# Varying a minibinder against a CBS domain-containing protein

An arginine stands out on one helix of this CBS domain-containing protein from Actinomycetes, its long, charged side chain bordering a patch of valines and isoleucine. A 66-residue minibinder was modelled across that surface. Nothing here was measured: every structure and every outcome is a computed prediction.

Target sequence: MRAEDFAEDFPAVTIDSDALDAARTLAEHRLPGLLVTDAAGKPYAVLPASQVVRFIVPRYVQDDPSLAGVLNESMADRCAEKLRGKKVRDVLPDHLIDVPPVNADDTIIEVAATMARLRSPLLAVVDGGRLLGVITASRLLDAALQS

Starting binder sequence: GAAEERRRDLPRLLRLLAQFFVFSQRLDAARRAGDREAAEFFDRLYDDLVIQILQLFIKGIDARDQ

Modelled complex:
Amino acid sequence: MRAEDFAEDFPAVTIDSDALDAARTLAEHRLPGLLVTDAAGKPYAVLPASQVVRFIVPRYVQDDPSLAGVLNESMADRCAEKLRGKKVRDVLPDHLIDVPPVNADDTIIEVAATMARLRSPLLAVVDGGRLLGVITASRLLDAALQS
Amino acid sequence: GAAEERRRDLPRLLRLLAQFFVFSQRLDAARRAGDREAAEFFDRLYDDLVIQILQLFIKGIDARDQ
């Protein structure tokens, strides 16, 4: 059994995708994050929904949450407007969250070994360098239990 | 109406933001301490808060764009 047989679709955008559209996708589909690819479709990073919130909320509120109460409706509106005209690349954190790759033709045992070695709950399945899908630890466990 | 709904949304947004940043600080502390169990617990609570916050921000943008 090969990685491609257990790969699952996962919502993805590119580094050049519109940041506000990405935020809409996160909110509408209740996603904790999006996969981010480069223009060639190669896995690049994860964009956490929490990072979008950190981008739009003023730093002083982040540093002292009791100051959230000083935000009025106009200021809250201006916070969300920070996403307009931004690309996903502009919202990503300084320290990127990696999704380690495995090849589509890797065996499930090789995938499990990679996941354990890197202590990653998620791996990107790639074919010719392009994102095909993801494999989670729970998906691997389900595959192992079905054998 | 829309004006009344927006009036209720702001206090909720402010409470969620306060909770989010408190949980964010606790998650960071748990990660620095290597407390994997605590980090997983706060991470789950954190994700739910984040989604609610984004939904409120997007709702506000969409209301203004109409």

That arginine is the target's Arg54, and at the start it touched both binder helices, through Phe20 and Ser24 on the first and Tyr46 on the second. The first helix also ran past target Pro65 and Glu73, while the second reached target Ala23, Arg24 and Ala80. Each round applied one or two mutations to the best design so far and was judged against it.

## Round 1: F57L/D65Y

F57L/D65Y, on the binder's second helix, was predicted to be deleterious, so the starting design stayed. Binder Phe57 had rested against target Ile56, Val57, Cys79 and Ala80, whereas leucine reached Ile56 and Met75. Tyrosine at 65 traded salt bridges with target Arg24 and Arg84 for contact with Ala80. Either the reduced hydrophobic coverage or the lost charge pairing could have been responsible.

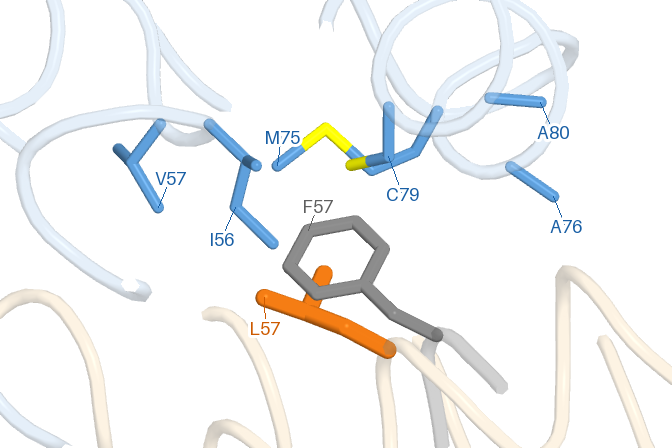
F57L, with the old side chain in gray, the new one in orange and target residues, including Ile56, Val57, Met75 and Ala80, in blue. Only one of the repeated predictions is pictured each time, with dashes for its possible hydrogen bonds; some don't hold up in repeat predictions, and the text doesn't count them.

## Round 2: Y46E

Y46E was predicted to be strongly beneficial and was carried forward. On the second helix, binder Tyr46 had leaned on target Ser50 and hydrogen-bonded to Arg54. Glutamate formed a salt bridge with that arginine, while binder Phe21 gained target Val53 and binder Gln25 bonded to the backbone of target Gln62 and Asp63. The salt bridge is a tempting explanation, but removing a bulky ring may simply have let the helices settle better.

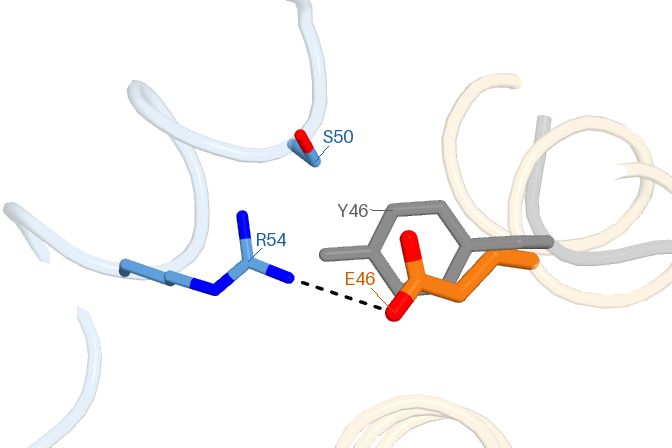
Y46E beside target Ser50 and Arg54.

## Round 3: V50A

The prediction for V50A was beneficial, and it joined the best design so far. One turn along from binder Glu46, alanine kept the valine's contacts with target Ala49 and Ser50. Binder Phe20, Glu46 and Asp47 gained contact with target Arg54, Ser50 and Pro32, respectively. Although some polar contacts were lost elsewhere, the smaller side chain probably allowed a closer approach.

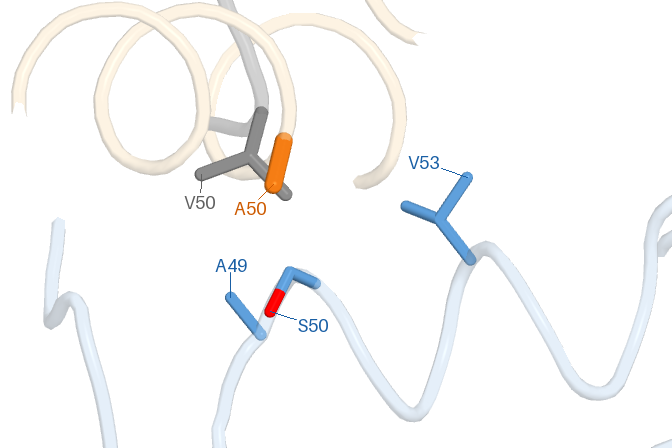
V50A facing target Ala49, Ser50 and Val53.

## Round 4: L14N/F21S

L14N/F21S, on the first helix, was predicted to be neutral and was not kept. Asparagine at 14 stayed by target Gly69 but exchanged Leu71 for Ala68. Serine at 21 lost the ring's contacts with target Val53 and Val57 and hydrogen-bonded to the backbone of Val61. New packing by binder Leu17 and Ala18 may have offset the loss.

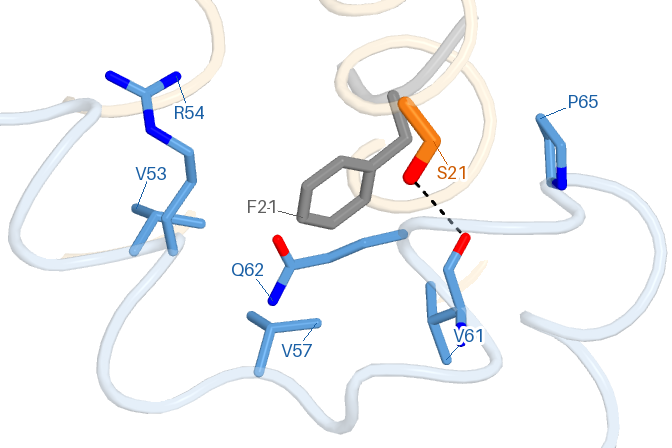
F21S among target Val53, Val57, Val61, Gln62 and Pro65.

## Round 5: I51Y

I51Y came out neutral in the prediction, and isoleucine stayed. Binder Ile51 had lain along the target loop of Arg30, Leu31 and Pro32, while tyrosine touched only Arg30. Close coverage of this loop was apparently not essential.

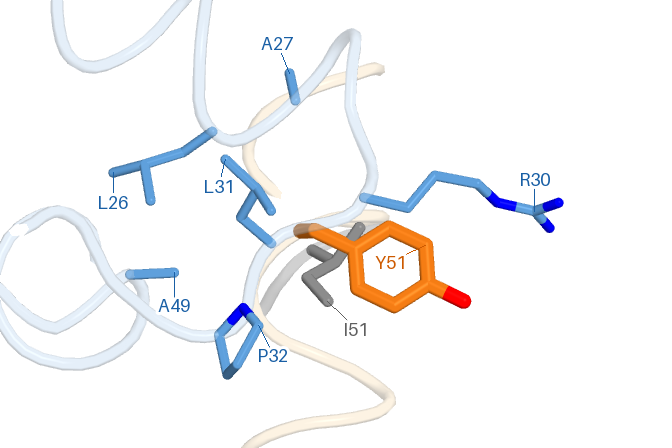
I51Y near target Arg30, Leu31 and Pro32.

## Round 6: V22T

V22T was predicted to make no real difference and was set aside. Binder Val22 had sat against target Pro65, which the similarly shaped but more polar threonine only grazed. That contact probably contributed little.

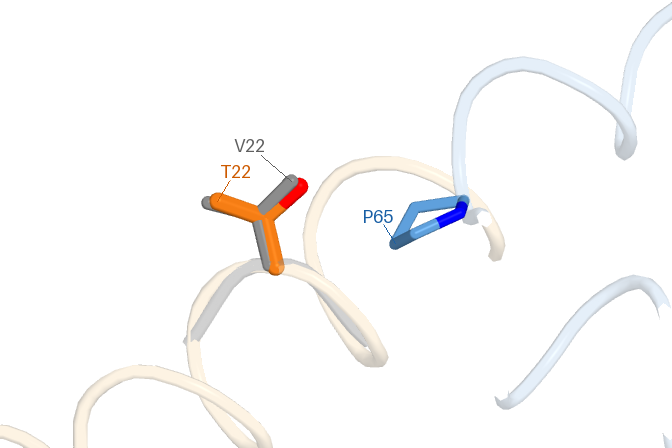
V22T next to target Pro65.

## Round 7: F20M/E46D

Together, F20M/E46D had a neutral predicted effect, and neither was adopted. Methionine, flexible and hydrophobic, preserved binder Phe20's contacts with target Ser50, Val53 and Arg54. The shorter aspartate at 46 lost the salt bridge to target Arg54, while binder Asp47 gained a hydrogen bond to target Ser50. The bridge thus looked dispensable, unless the other changes made up for it.

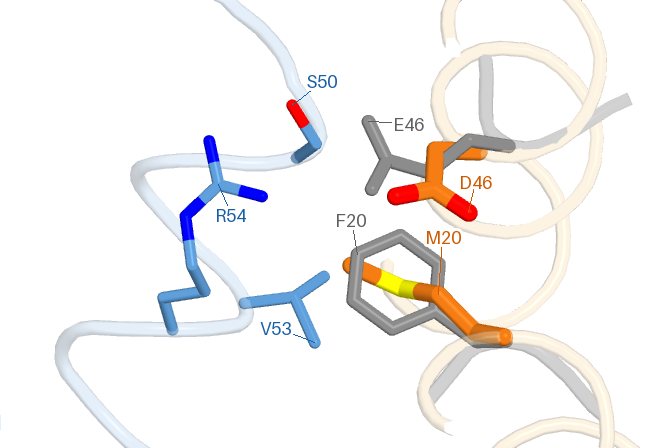
F20M/E46D around target Ser50, Val53 and Arg54.

## Round 8: I58D

I58D was predicted to be strongly deleterious and was discarded. On the second helix, binder Ile58 had nestled against target Ala23 and Arg24. Aspartate made a salt bridge with Arg24, but lost Ala23 and brought its negative charge near target Glu28. The new ion pair seemingly could not repay that repulsion and the missing hydrophobic packing.

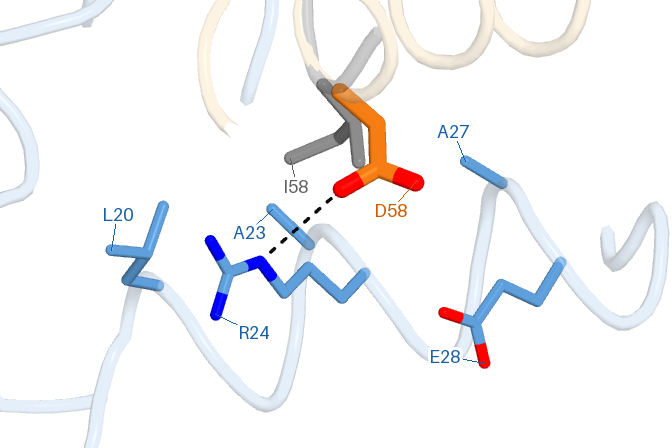
I58D with target Ala23, Arg24 and Glu28.

## Round 9: L10H/L17I

L10H/L17I was predicted to be beneficial, and both first-helix mutations were carried forward. Histidine at 10 retained the leucine's contacts with target Asn72 and Glu73 and added a hydrogen bond to the backbone of Leu71. Binder Leu17 had only brushed the target, whereas isoleucine settled against its Val57 and Ala68. The gain could have come from the new bond, the snugger packing or both.

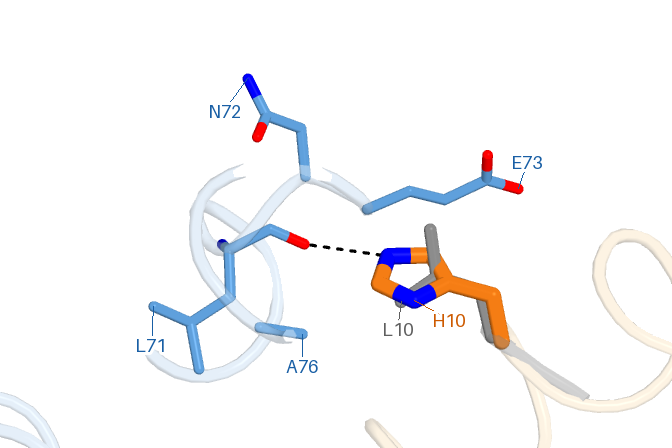
L10H alongside target Leu71, Asn72 and Glu73.

## Round 10: I58L

With I58L the predicted effect was neutral, so isoleucine remained. Leucine touched the same target residues, Ala23 and Arg24, suggesting that size and hydrophobicity mattered more here than where the side chain branched.

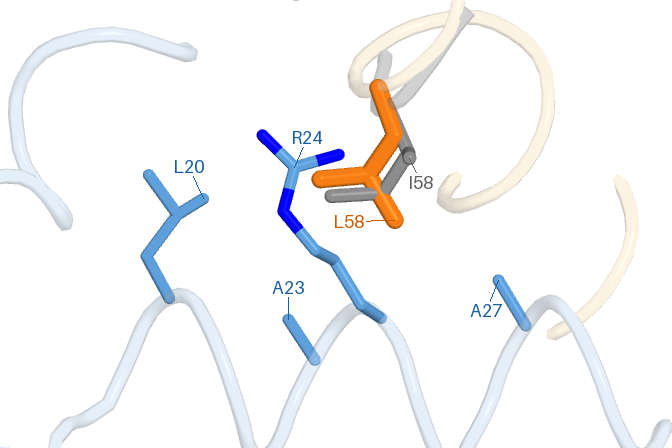
I58L facing target Leu20, Ala23, Arg24 and Ala27.

## Round 11: L14Q/Q25R

L14Q/Q25R was predicted to be neutral and went no further. Where binder Leu14 had pressed against target Gly69 and Leu71, glutamine hydrogen-bonded to their backbones. Arginine at 25 kept the contact with target Pro65 and the backbone bond to Asp63, but lost the one to Gln62. Polar groups must shed water to bond with a partner, which may be why the new bonds brought no net gain.

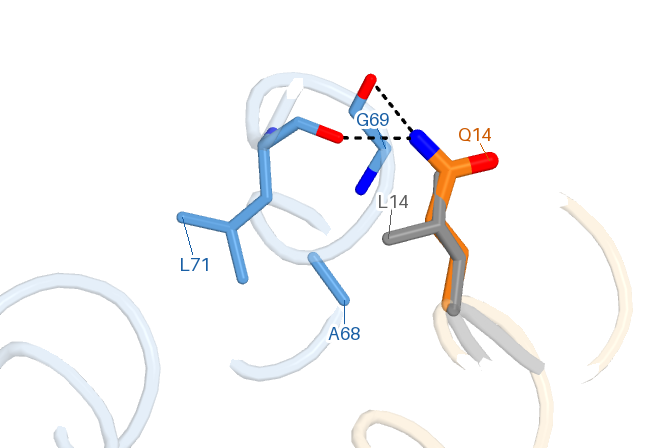
L14Q beside target Ala68, Gly69 and Leu71.

## Round 12: I58W

A strongly deleterious effect was predicted for I58W, which was dropped. Tryptophan kept the isoleucine's contacts with target Ala23 and Arg24 and also reached Leu20. However, binder Ile61 lost that same leucine, binder Arg64 stopped packing against target Asp77, and binder Arg6 lost its salt bridge to target Glu73. The large ring may have nudged the binder out of position.

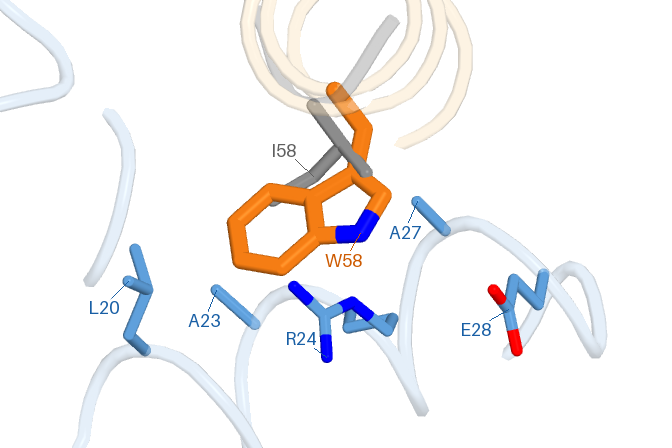
I58W among target Leu20, Ala23, Arg24 and Ala27.

## Round 13: Q25S

Q25S left the prediction essentially unchanged and was not retained. Binder Gln25 had bonded to the backbone of target Gln62 and Asp63 and touched Pro65, while the shorter serine made no lasting contact. Those interactions were apparently worth little.

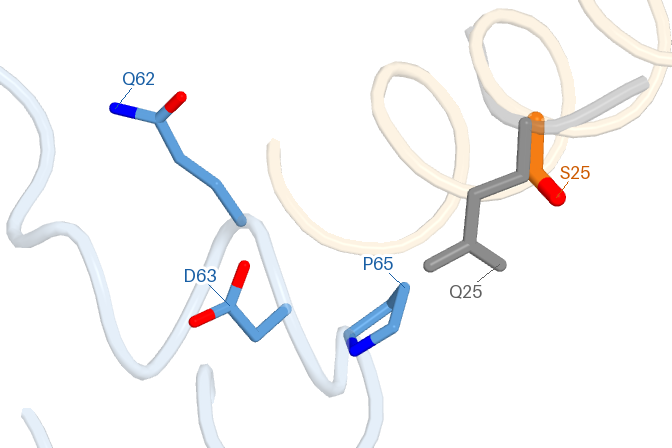
Q25S near target Gln62, Asp63 and Pro65.

## Round 14: R6G

R6G, early in the first helix, was predicted to be neutral, and arginine stayed. Binder Arg6 had formed salt bridges with target Glu73 and Asp77 and a hydrogen bond to the backbone of Glu73. Glycine maintained none of these. Charge pairs at the edge of an interface compete with water, which could explain the indifference.

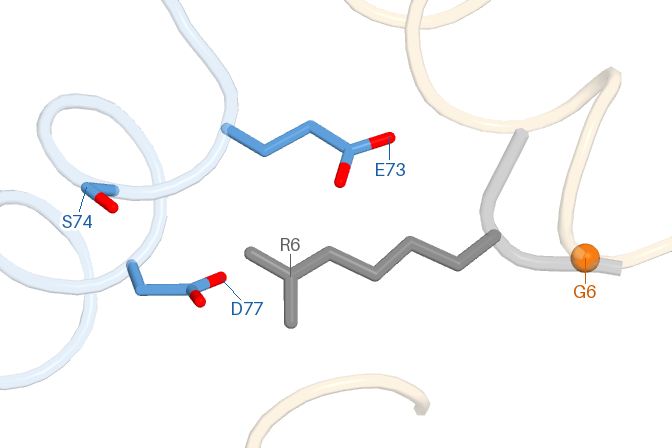
R6G with target Glu73, Ser74 and Asp77.

## Round 15: R36E/L54A

The prediction for R36E/L54A was neutral, leaving the best design so far in place. Glutamate at 36 removed a positive charge from beside target Arg119 but formed no stable contact. Binder Leu54 had filled the space by target Leu26, Ala49, Val52 and Val53, whereas alanine merely skimmed Ala27. Relief of repulsion may have balanced lost packing, but neither mutation was tried alone.

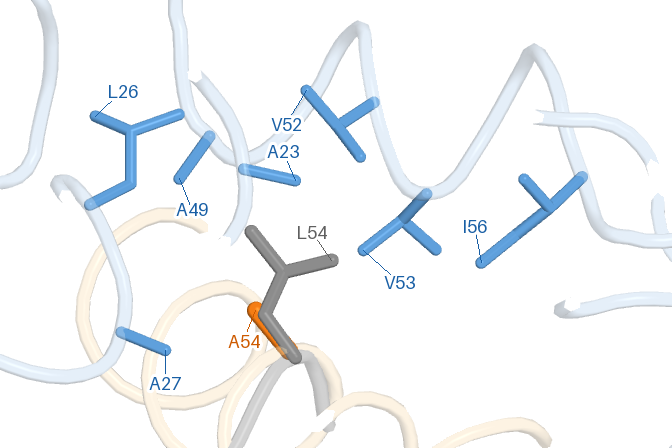
L54A amid target Leu26, Ala27, Ala49, Val52 and Val53.

## Round 16: F20I/I58R

F20I/I58R was predicted to be deleterious and was rejected. Binder Phe20 had spanned target Ser50, Val53 and Arg54, but isoleucine hardly reached Val53. Arginine at 58 left target Ala23 and lay against Arg24, Ala27 and Glu28. Both positions gave up hydrophobic contact, so either could have caused the decline.

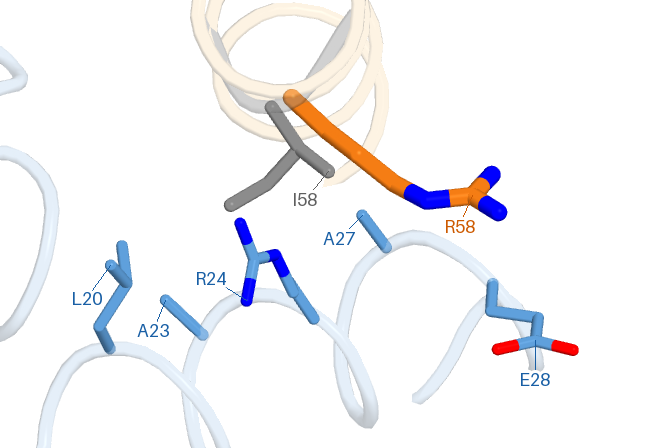
I58R beside target Ala23, Arg24, Ala27 and Glu28.

## Round 17: I17V

I17V registered as neutral in the prediction and was not adopted. Valine, one carbon smaller than isoleucine, held on to target Val57 and lost Ala68. The latter contact therefore seemed optional.

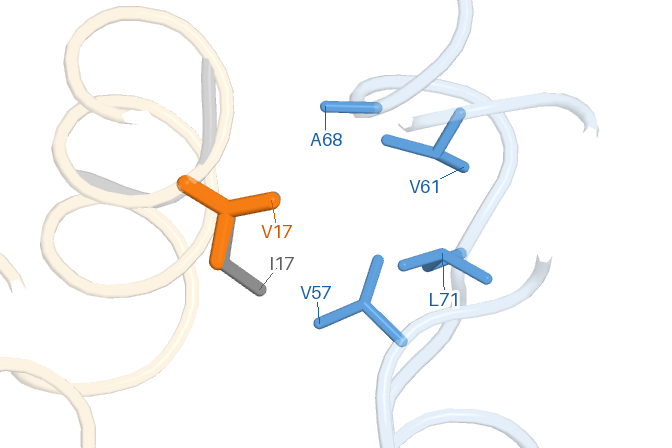
I17V facing target Val57 and Ala68.

## Round 18: E40M/E46R

E40M/E46R was predicted to be neutral, and both glutamates stayed. Binder position 40 had no persistent target contact with either side chain. Arginine at 46 still touched target Ser50, but replaced the salt bridge to Arg54 with a like charge nearby. Tolerance of this reversal suggested that the benefit in round 2 owed more to removing tyrosine than to pairing charges.

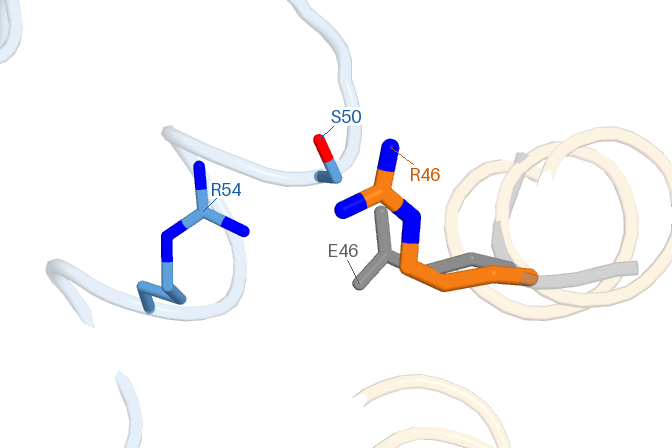
E46R next to target Ser50 and Arg54.

## Round 19: D47E

For D47E the predicted outcome was neutral, and aspartate was retained. Both acidic side chains rested on target Pro32, so the extra length apparently found nothing useful.

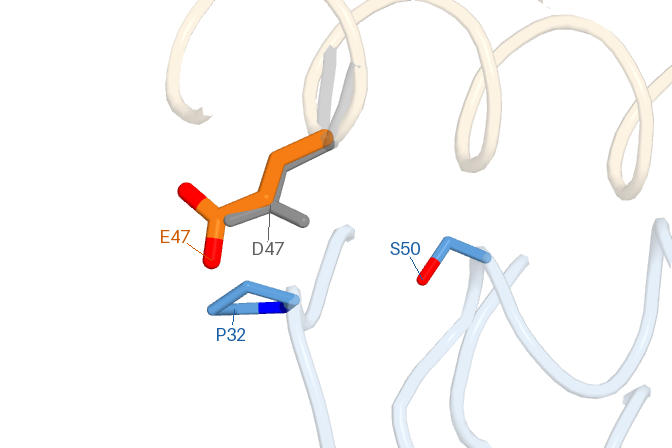
D47E near target Pro32 and Ser50.

## The best design overall

The best design was the one from round 9, carrying L10H/L17I/Y46E/V50A. Relative to the start, this combination was predicted to be strongly beneficial, and its interface was modelled with confidence.

Final binder sequence: GAAEERRRDHPRLLRLIAQFFVFSQRLDAARRAGDREAAEFFDRLEDDLAIQILQLFIKGIDARDQ

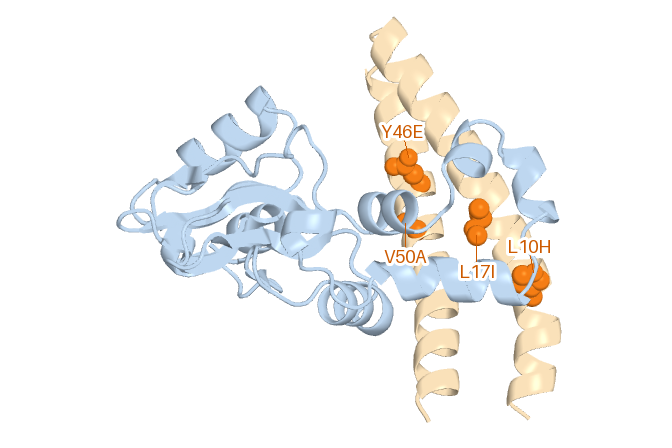
The whole final complex, with the target in pale blue, the binder in pale orange and the side chains that differ from the start as orange spheres.

## What this target wants from a binder

The predictions most clearly favored a medium-sized aliphatic side chain, isoleucine or leucine, at binder position 58, against target Ala23 and Arg24. Aspartate and tryptophan were strongly disfavored there, and arginine was part of a deleterious pair. On the same helix, alanine was preferred to valine at 50, and glutamate was much preferred to tyrosine at 46. Since aspartate and arginine were also tolerated at 46 in paired mutations, avoiding the ring beside target Ser50 and Arg54 probably mattered more than charge.

Over the target's hydrophobic patch, the favored design kept binder Phe20 and Phe57. Methionine appeared acceptable at 20, while F20I and F57L each belonged to a deleterious pair and deserve caution, as does D65Y. Binder His10 and Ile17 were favored together, supplying a hydrogen bond to the target's backbone and branched packing against its Val57, and valine served about as well at 17.

Binder positions 6, 22, 25, 47 and 51 tolerated the substitutions tried, as did 14, 21, 36 and 54 within pairs. Overall, the predictions favored side chains sized to fit the surface, and an added salt bridge or hydrogen bond was by itself a poor guide to a better design.